# Shaping a minibinder against an ASCH domain-containing protein

The surface this binder covers is built mostly from β-strands, bordered by the target's N-terminal segment, several loops and short helical stretches. It mixes aromatic and aliphatic side chains with charged ones. The target is an ASCH domain-containing protein from an unclassified Sphingopyxis, and the binder is a 93-residue miniprotein.

Target sequence: MLSFHGLIWVTRGEEKPLAGKWRAKGKKYRTGAYTLAILRGEHPDEPEMAVFDHLTIERIADGAEITLALTAEQIAAAQGPARPEIEHLVYRLRHHGAEVYSGLFSVHPRSSQVEAPRKLGDG

Starting binder: SRERRLLRESRIELILYLRLAARQAARNEDGGDDEVEFVAINILPLPVPRRFVQVFRRNVERLLASLPPVGQRLARELLRAAERRIARERARQ

Computed backbone of the complex, before any changes:
Amino acid sequence: MLSFHGLIWVTRGEEKPLAGKWRAKGKKYRTGAYTLAILRGEHPDEPEMAVFDHLTIERIADGAEITLALTAEQIAAAQGPARPEIEHLVYRLRHHGAEVYSGLFSVHPRSSQVEAPRKLGDG
Amino acid sequence: SRERRLLRESRIELILYLRLAARQAARNEDGGDDEVEFVAINILPLPVPRRFVQVFRRNVERLLASLPPVGQRLARELLRAAERRIARERARQ
């Protein structure tokens, strides 16, 4: 199986209570503001479709664990218009405004035929 | 056909994923002992067609030379994991 580390996998119209979780190693990560931006691509001047600033932060001995939960409304805002196909967006996790992680934000259409998300990189 | 569409979408996602993962690995190397990692929470137990493994292997091999050393390690780990998953699925059939 391809383990999709760095992948946020969501379904349009459904909440995702544990959409993503990061472990930031380093004492500097124990404090400060975290945000997560959604973009349509990797280019530096891509417009931000959404910015989330309600991440849960748990301090650990040498860093922090950061968790993202998303409502159905937040997923819709990040995607914009609904699509019949999987849409591959990009996210950027920031600490004090500086990007510390980026990954794939995949939005799946809601389908009565699909109980599990369509695979990403696994065929 | 559904299978062909799944293979195409999976290849696009894999290439984008590997570029983003290599970017993150390079960022972590620049930080010395400091790093940010994703905690794996999305494990997708989807069937993997045999043709996907062939395409995946070829794409990883072509991308390796363009990745920094940490990215090369990550790509090889992903390839090994995919191969192990397929071997388990075949043994269950």

All structures and binding effects here are computed predictions, which only experiments could confirm. Each round makes substitutions in the parent sequence, meaning the best design so far, and is compared with it. Substitutions are always in the binder, and target residues are labelled as such.

## Round 1: E13→R and L16→P

With E13→R and L16→P in helix 1, the modelled interaction stays about the same. One reverses a charge and the other introduces proline, which usually disrupts a helix. Neither the starting binder nor this variant can be placed reliably on the target, so contacts offer no explanation. The parent sequence is kept.

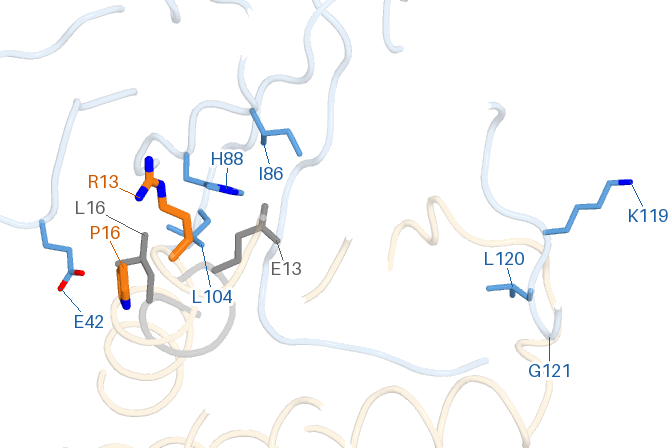
E13→R and L16→P near target E42, I86, H88 and L104, with old side chains in gray, new ones in orange and target residues in blue. Here and below, any dashes link polar atoms that lie close in one sampled model; the text goes by what most predictions agree on, which may be fewer bonds.

## Round 2: E13→P and R27→D

E13→P and R27→D, both in helix 1, make the modelled interaction weaker. Proline may strain the helix, and aspartate reverses the charge at position 27, but with the binding position still uncertain, either explanation is conjecture.

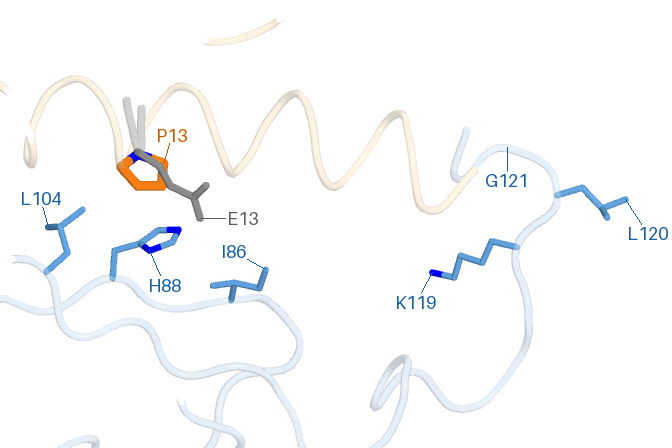
E13→P with target I86, H88 and L104.

## Round 3: S10→Y, E13→V, Q24→L and V36→M

This round combines S10→Y, E13→V and Q24→L in helix 1 with V36→M in the strand, and the modelled interaction weakens. Three polar side chains become more hydrophobic, yet no dependable binding arrangement emerges to interpret.

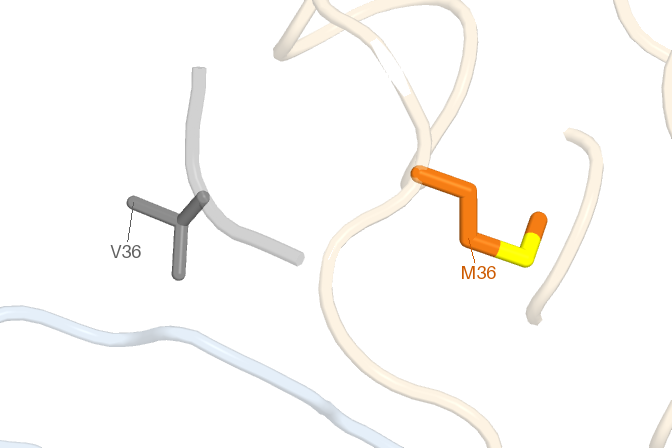
V36→M with the old binder overlaid on the new pose and no target residue close enough to draw.

## Round 4: Q24→M and L46→I

Pairing Q24→M in helix 1 with L46→I in helix 2 gives a weaker modelled interaction. Methionine lacks glutamine's hydrogen-bonding amide, and β-branched isoleucine suits a helix less well than leucine. There are no trustworthy contacts against which to check either idea.

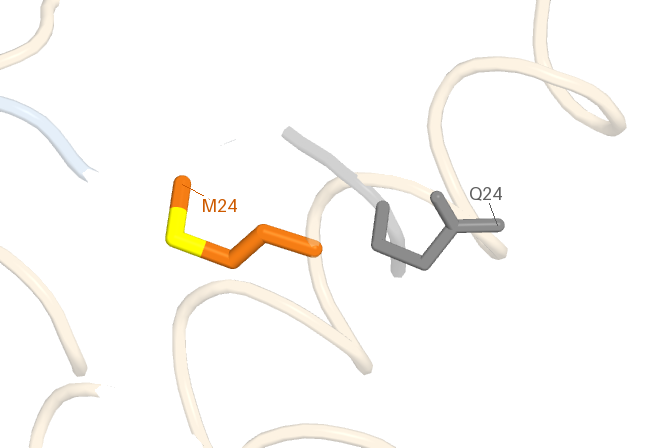
Q24→M, old binder superposed on the new pose, with no target residue in drawing range.

## Round 5: R27→Y and F38→W

After R27→Y in helix 1 and F38→W in the strand, the modelled interaction gets weaker. A positive charge is removed and an aromatic side chain enlarged, but the placement remains unresolved, and so does the cause. The starting binder is still the parent sequence.

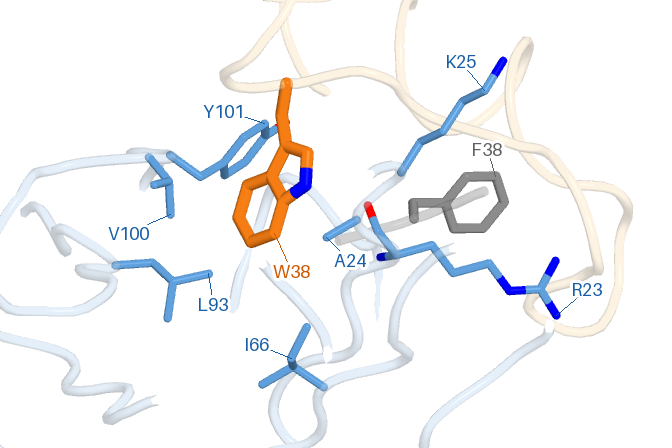
F38→W with the old binder overlaid on the new pose, near target R23, K25, V100 and Y101.

## Round 6: E9→A and P47→A

E9→A in helix 1 and P47→A in helix 2 make the modelled interaction stronger. The binder now takes a defined position, in which A9 grazes target I86 and H88 while A47 makes no consistent contact.

Alanine may sit beside the hydrophobic target I86 more comfortably than a charged glutamate, and replacing proline may steady helix 2. The two effects cannot be separated. Both substitutions enter the parent sequence.

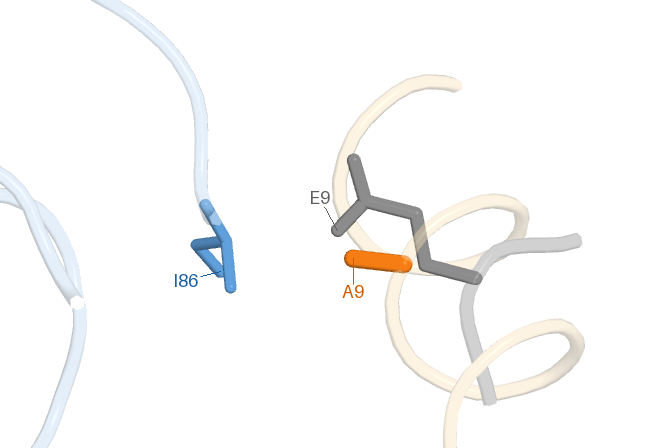
E9→A beside target I86.

## Round 7: R19→K and R23→Y

With R19→K and R23→Y in helix 1, the modelled interaction becomes much weaker. In the parent sequence, R19 forms a salt bridge with target E42, and binder R23 lightly contacts target E42 and S102. The variant has no reliable placement.

Lysine keeps the charge but has less reach and fewer hydrogen-bond donors than arginine, while tyrosine drops the charge entirely. Together they may be a poorer match for this acidic spot.

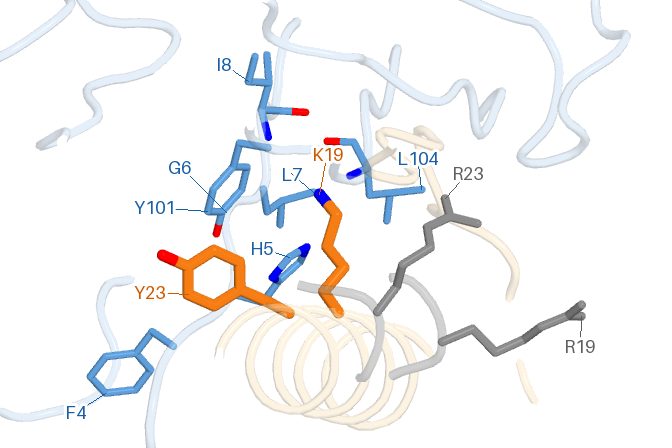
R23→Y and R19→K overlaid on the earlier design's pose, with target F4, H5, Y101 and L104.

## Round 8: Y17→A and E35→V

Y17→A in helix 1 and E35→V in the strand weaken the modelled interaction sharply. The parent's Y17 rests against target H5 and hydrogen-bonds to its backbone. E35 lies against target K25, and their backbones share a hydrogen bond.

The variant's position is uncertain, but chemistry points to the lost tyrosine. Alanine cannot replace its ring or hydroxyl, whereas valine can still make a backbone hydrogen bond.

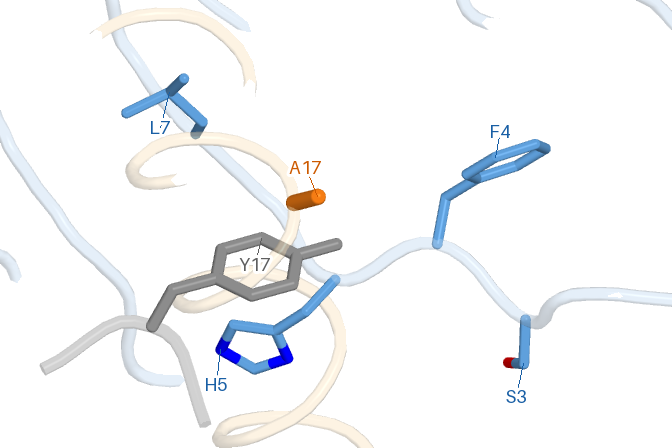
Y17→A overlaid on the earlier design's pose, beside target S3, F4, H5 and L7.

## Round 9: Q24→L and L78→V

Substituting Q24→L in helix 1 and L78→V in helix 3 leaves the modelled interaction weaker. Q24 contacts target H5 and Y101 and hydrogen-bonds to the backbone of target V100 and S102, while L78 touches target L2.

Leucine's side chain cannot make those hydrogen bonds, and valine shortens the reach at position 78. Either could explain why the variant no longer settles into a clear position.

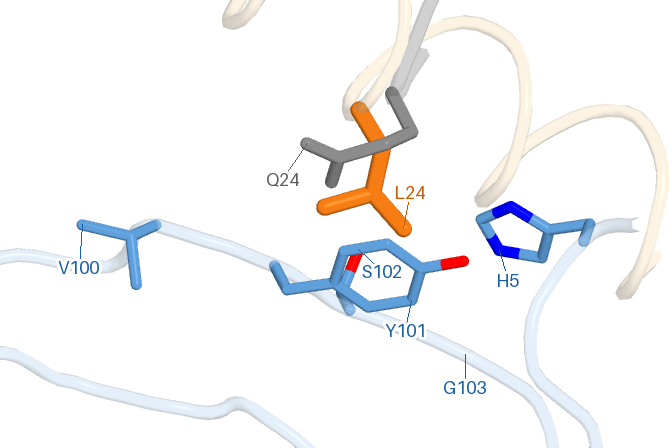
Q24→L overlaid on the earlier design's pose, with target H5, V100, Y101 and S102.

## Round 10: Y17→Q, R23→N, E37→Y and F38→S

Helix 1 takes Y17→Q and R23→N, the strand takes E37→Y and F38→S, and the modelled interaction gets far weaker. In the parent sequence, E37 holds target R23 through both a backbone hydrogen bond and a salt bridge. F38 nestles among target G6, G20, W22 and Y101.

The variant, which cannot be placed with confidence, gives up that acid and that ring, along with the tyrosine at target H5 and the arginine near target E42. Several losses probably add up.

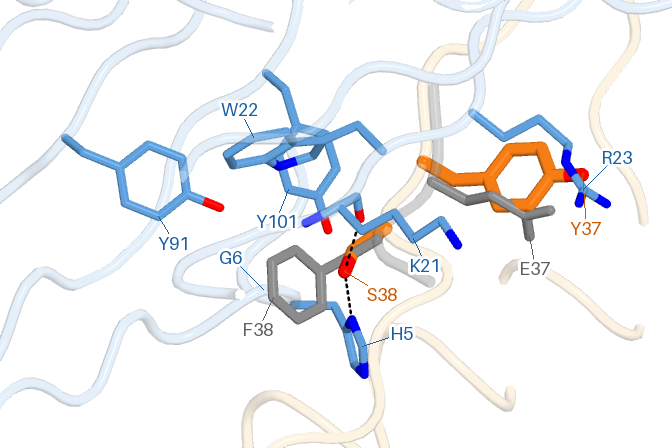
F38→S and E37→Y with target H5, W22, R23 and Y101.

## Round 11: F38→L and N42→W

F38→L in the strand and N42→W in the following loop produce a weaker modelled interaction. Leucine is hydrophobic but may fit between the target's glycines and aromatic rings less well than flat phenylalanine. N42 only brushes target L7 and K16, and tryptophan may be too bulky there. The new contacts are too uncertain to tell.

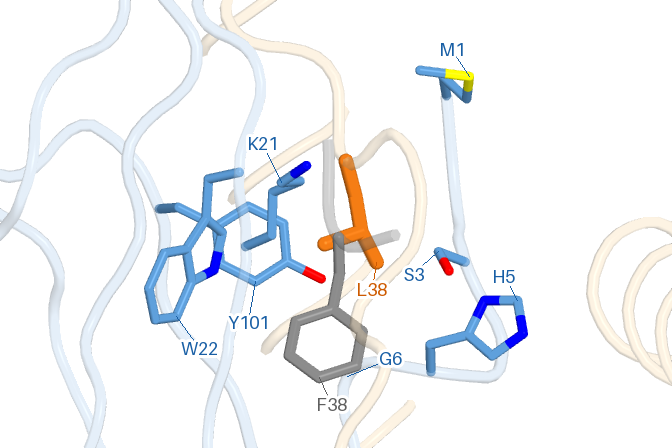
F38→L near target H5, G6, W22 and Y101.

## Round 12: R19→H, D33→E, F38→I and I43→W

When R19→H in helix 1 and F38→I in the strand join the loop substitutions D33→E and I43→W, the modelled interaction weakens. Beforehand, D33 only skims target K25 and I43 has no lasting contact. The likelier costs are therefore the R19 salt bridge to target E42 and the F38 ring, although the variant gives no dependable arrangement to inspect. The round 6 design remains the parent sequence.

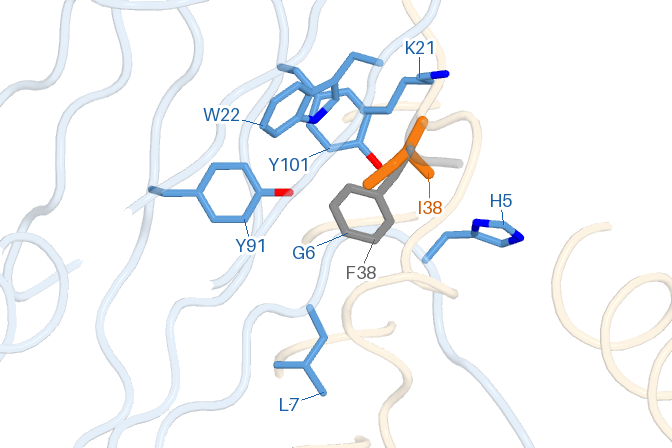
F38→I with target G6, L7, W22 and Y101.

## Round 13: I12→R, D33→E, E35→V and I43→D

With I12→R in helix 1, E35→V in the strand, and D33→E and I43→D in the loops, the modelled interaction gets stronger. R12 touches target H88 more lightly than isoleucine does, and E33 still skims target K25. V35 keeps the backbone hydrogen bond to target K25 but loses the packing against it, and D43 now grazes target S3. Elsewhere, L16 gains contact with target E42, and D34 with target K28.

These small shifts do not single out a cause. They do show that valine can preserve the backbone pairing at position 35, which supports Y17→A as the main cost in round 8. All four substitutions are carried forward.

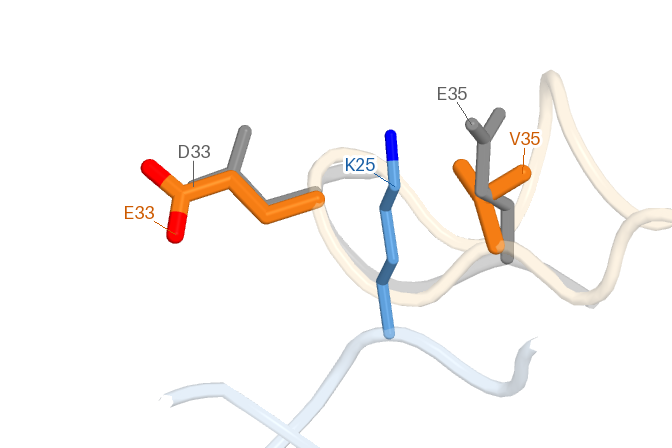
E35→V and D33→E beside target K25.

## Round 14: I41→V and P49→V

I41→V in the loop and P49→V in helix 2 make the modelled interaction much stronger. Position 41 moves from target L18 and G20 to target M1. Position 49, previously without a steady partner, now lies against target L2.

Helix 1 also adjusts. R2 hydrogen-bonds to the backbone of target S111, L6 meets target S112 and L20 meets target E42, while A21 and Q24 lose contact with target H5. A better hydrophobic fit to the target's N-terminus, perhaps helped by removing proline's backbone constraint, may reseat the binder. The pair joins the parent sequence.

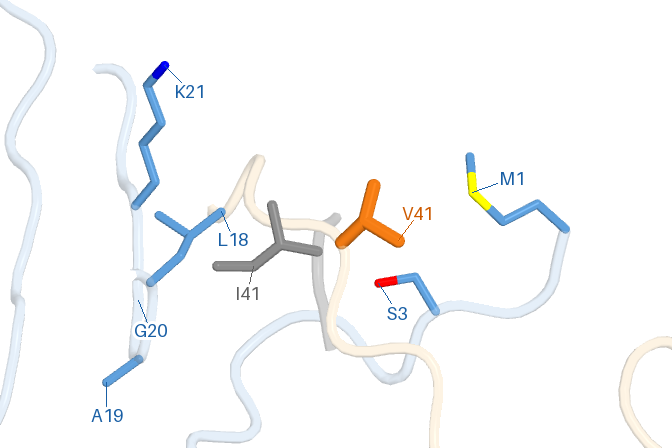
I41→V with target M1, L18, G20 and K21.

## Round 15: L78→A and A82→F

In helix 3, L78→A and A82→F together weaken the modelled interaction. A78 still contacts target F4, and F82 turns a glancing contact with target L2 into a fuller one. However, F38 loses target L7, A40 loses target G20 and L44 loses target F4. Moving bulk along this helix appears to buy a peripheral contact at the expense of central packing.

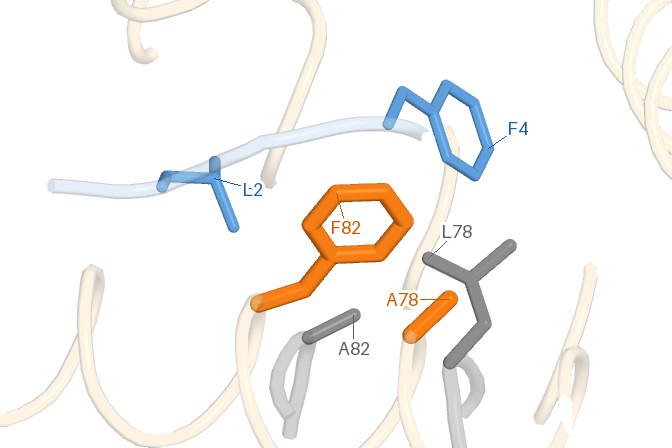
L78→A and A82→F beside target L2 and F4.

## Round 16: D34→E and A82→N

The loop substitution D34→E, combined with A82→N in helix 3, gives a weaker modelled interaction. E34 retains the salt bridge to target K28 but no longer packs against it. N82, replacing an alanine that just reaches target L2, hydrogen-bonds to target S3 and contacts target F4.

Meanwhile A9, R12 and V41 lose their packing with target I86, H88 and M1, respectively. The new hydrogen bonds seem not to repay those losses.

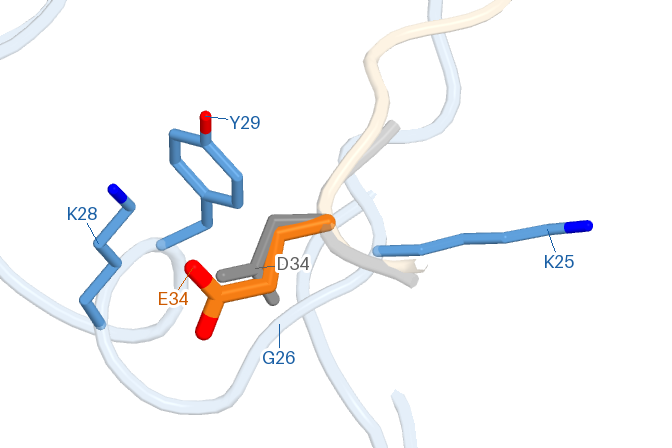
D34→E with target K25, G26, K28 and Y29.

## Round 17: R23→A, R27→L, A40→K and V49→H

With R23→A and R27→L in helix 1, A40→K in the loop and V49→H in helix 2, the modelled interaction becomes far weaker. A23 loses arginine's light contacts with target E42 and S102. L27 loses both the salt bridge to target E99 and the packing against target E99 and V100.

A40 fits against target L18, G20 and K21, with backbone hydrogen bonds to target S3 and K21. K40 merely rests against target S3, which suggests that lysine is too large for the site. H49 still reaches target L2. Y17, V41 and V48 gain contacts, but R2, L6 and A9 lose theirs, as though the start of helix 1 has shifted.

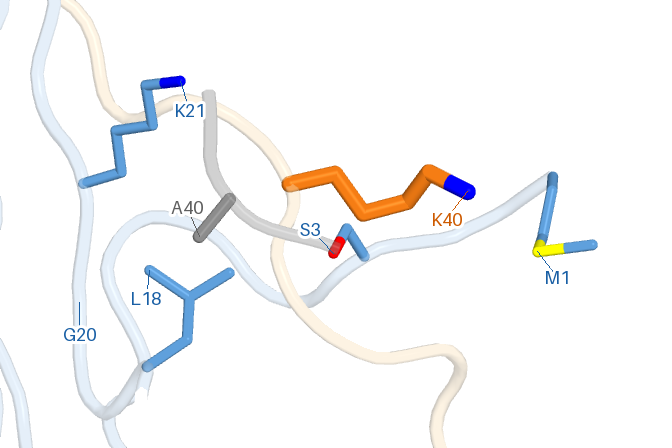
A40→K near target S3, L18, G20 and K21.

## What this target wants from a binder

The best design comes from round 14, with a modelled interaction much stronger than the starting binder's and a confidently predicted interface. It carries E9→A, I12→R, D33→E, E35→V, I41→V, I43→D, P47→A and P49→V.

Final binder: SRERRLLRASRRELILYLRLAARQAARNEDGGEDVVEFVAVNDLPLAVVRRFVQVFRRNVERLLASLPPVGQRLARELLRAAERRIARERARQ

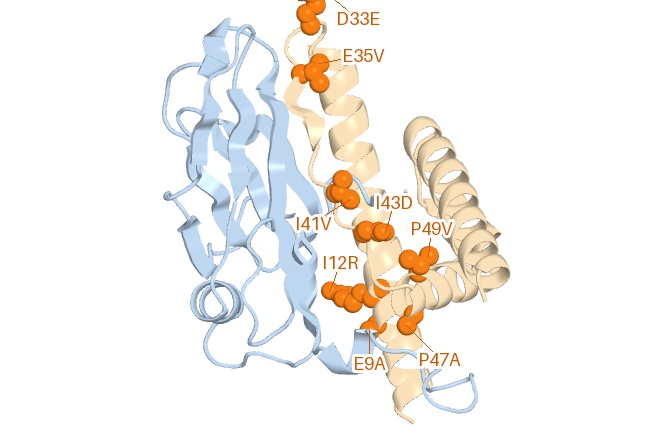
The whole final complex, with the target in pale blue, the binder in pale orange and side chains that differ from the start as orange spheres.

The predictions favor a binder that pairs its backbone with a target strand: V35 with target K25, E37 with target R23, and V39 and A40 with target K21. Along that stretch they favor hydrophobic V36 and aromatic F38 against target W22 and Y101, and a small residue at position 40.

On helix 1, the favored pattern is small A9 beside target I86, hydrophobic L16 and L20 against target L104, and polar groups with specific partners. E13 hydrogen-bonds to target W9, S106 and H108, while Y17 and Q24 bond to the target's backbone. Charges are complementary around the interface, with R19, R27 and R50 meeting target E42, E99 and E115, and D34 and E37 meeting target K28 and K25. Nonpolar V41, L44, V49, F52 and L78 cover the target's N-terminal M1, L2 and F4.

Every round changes several residues, so individual preferences remain inferences. With that caution, the predictions argue against replacing Y17, Q24 or F38, removing the binder's arginines at 19, 23 and 27, or enlarging A40 or A82. They favor new contacts at the edge when the central strand pairing and aromatic packing stay intact.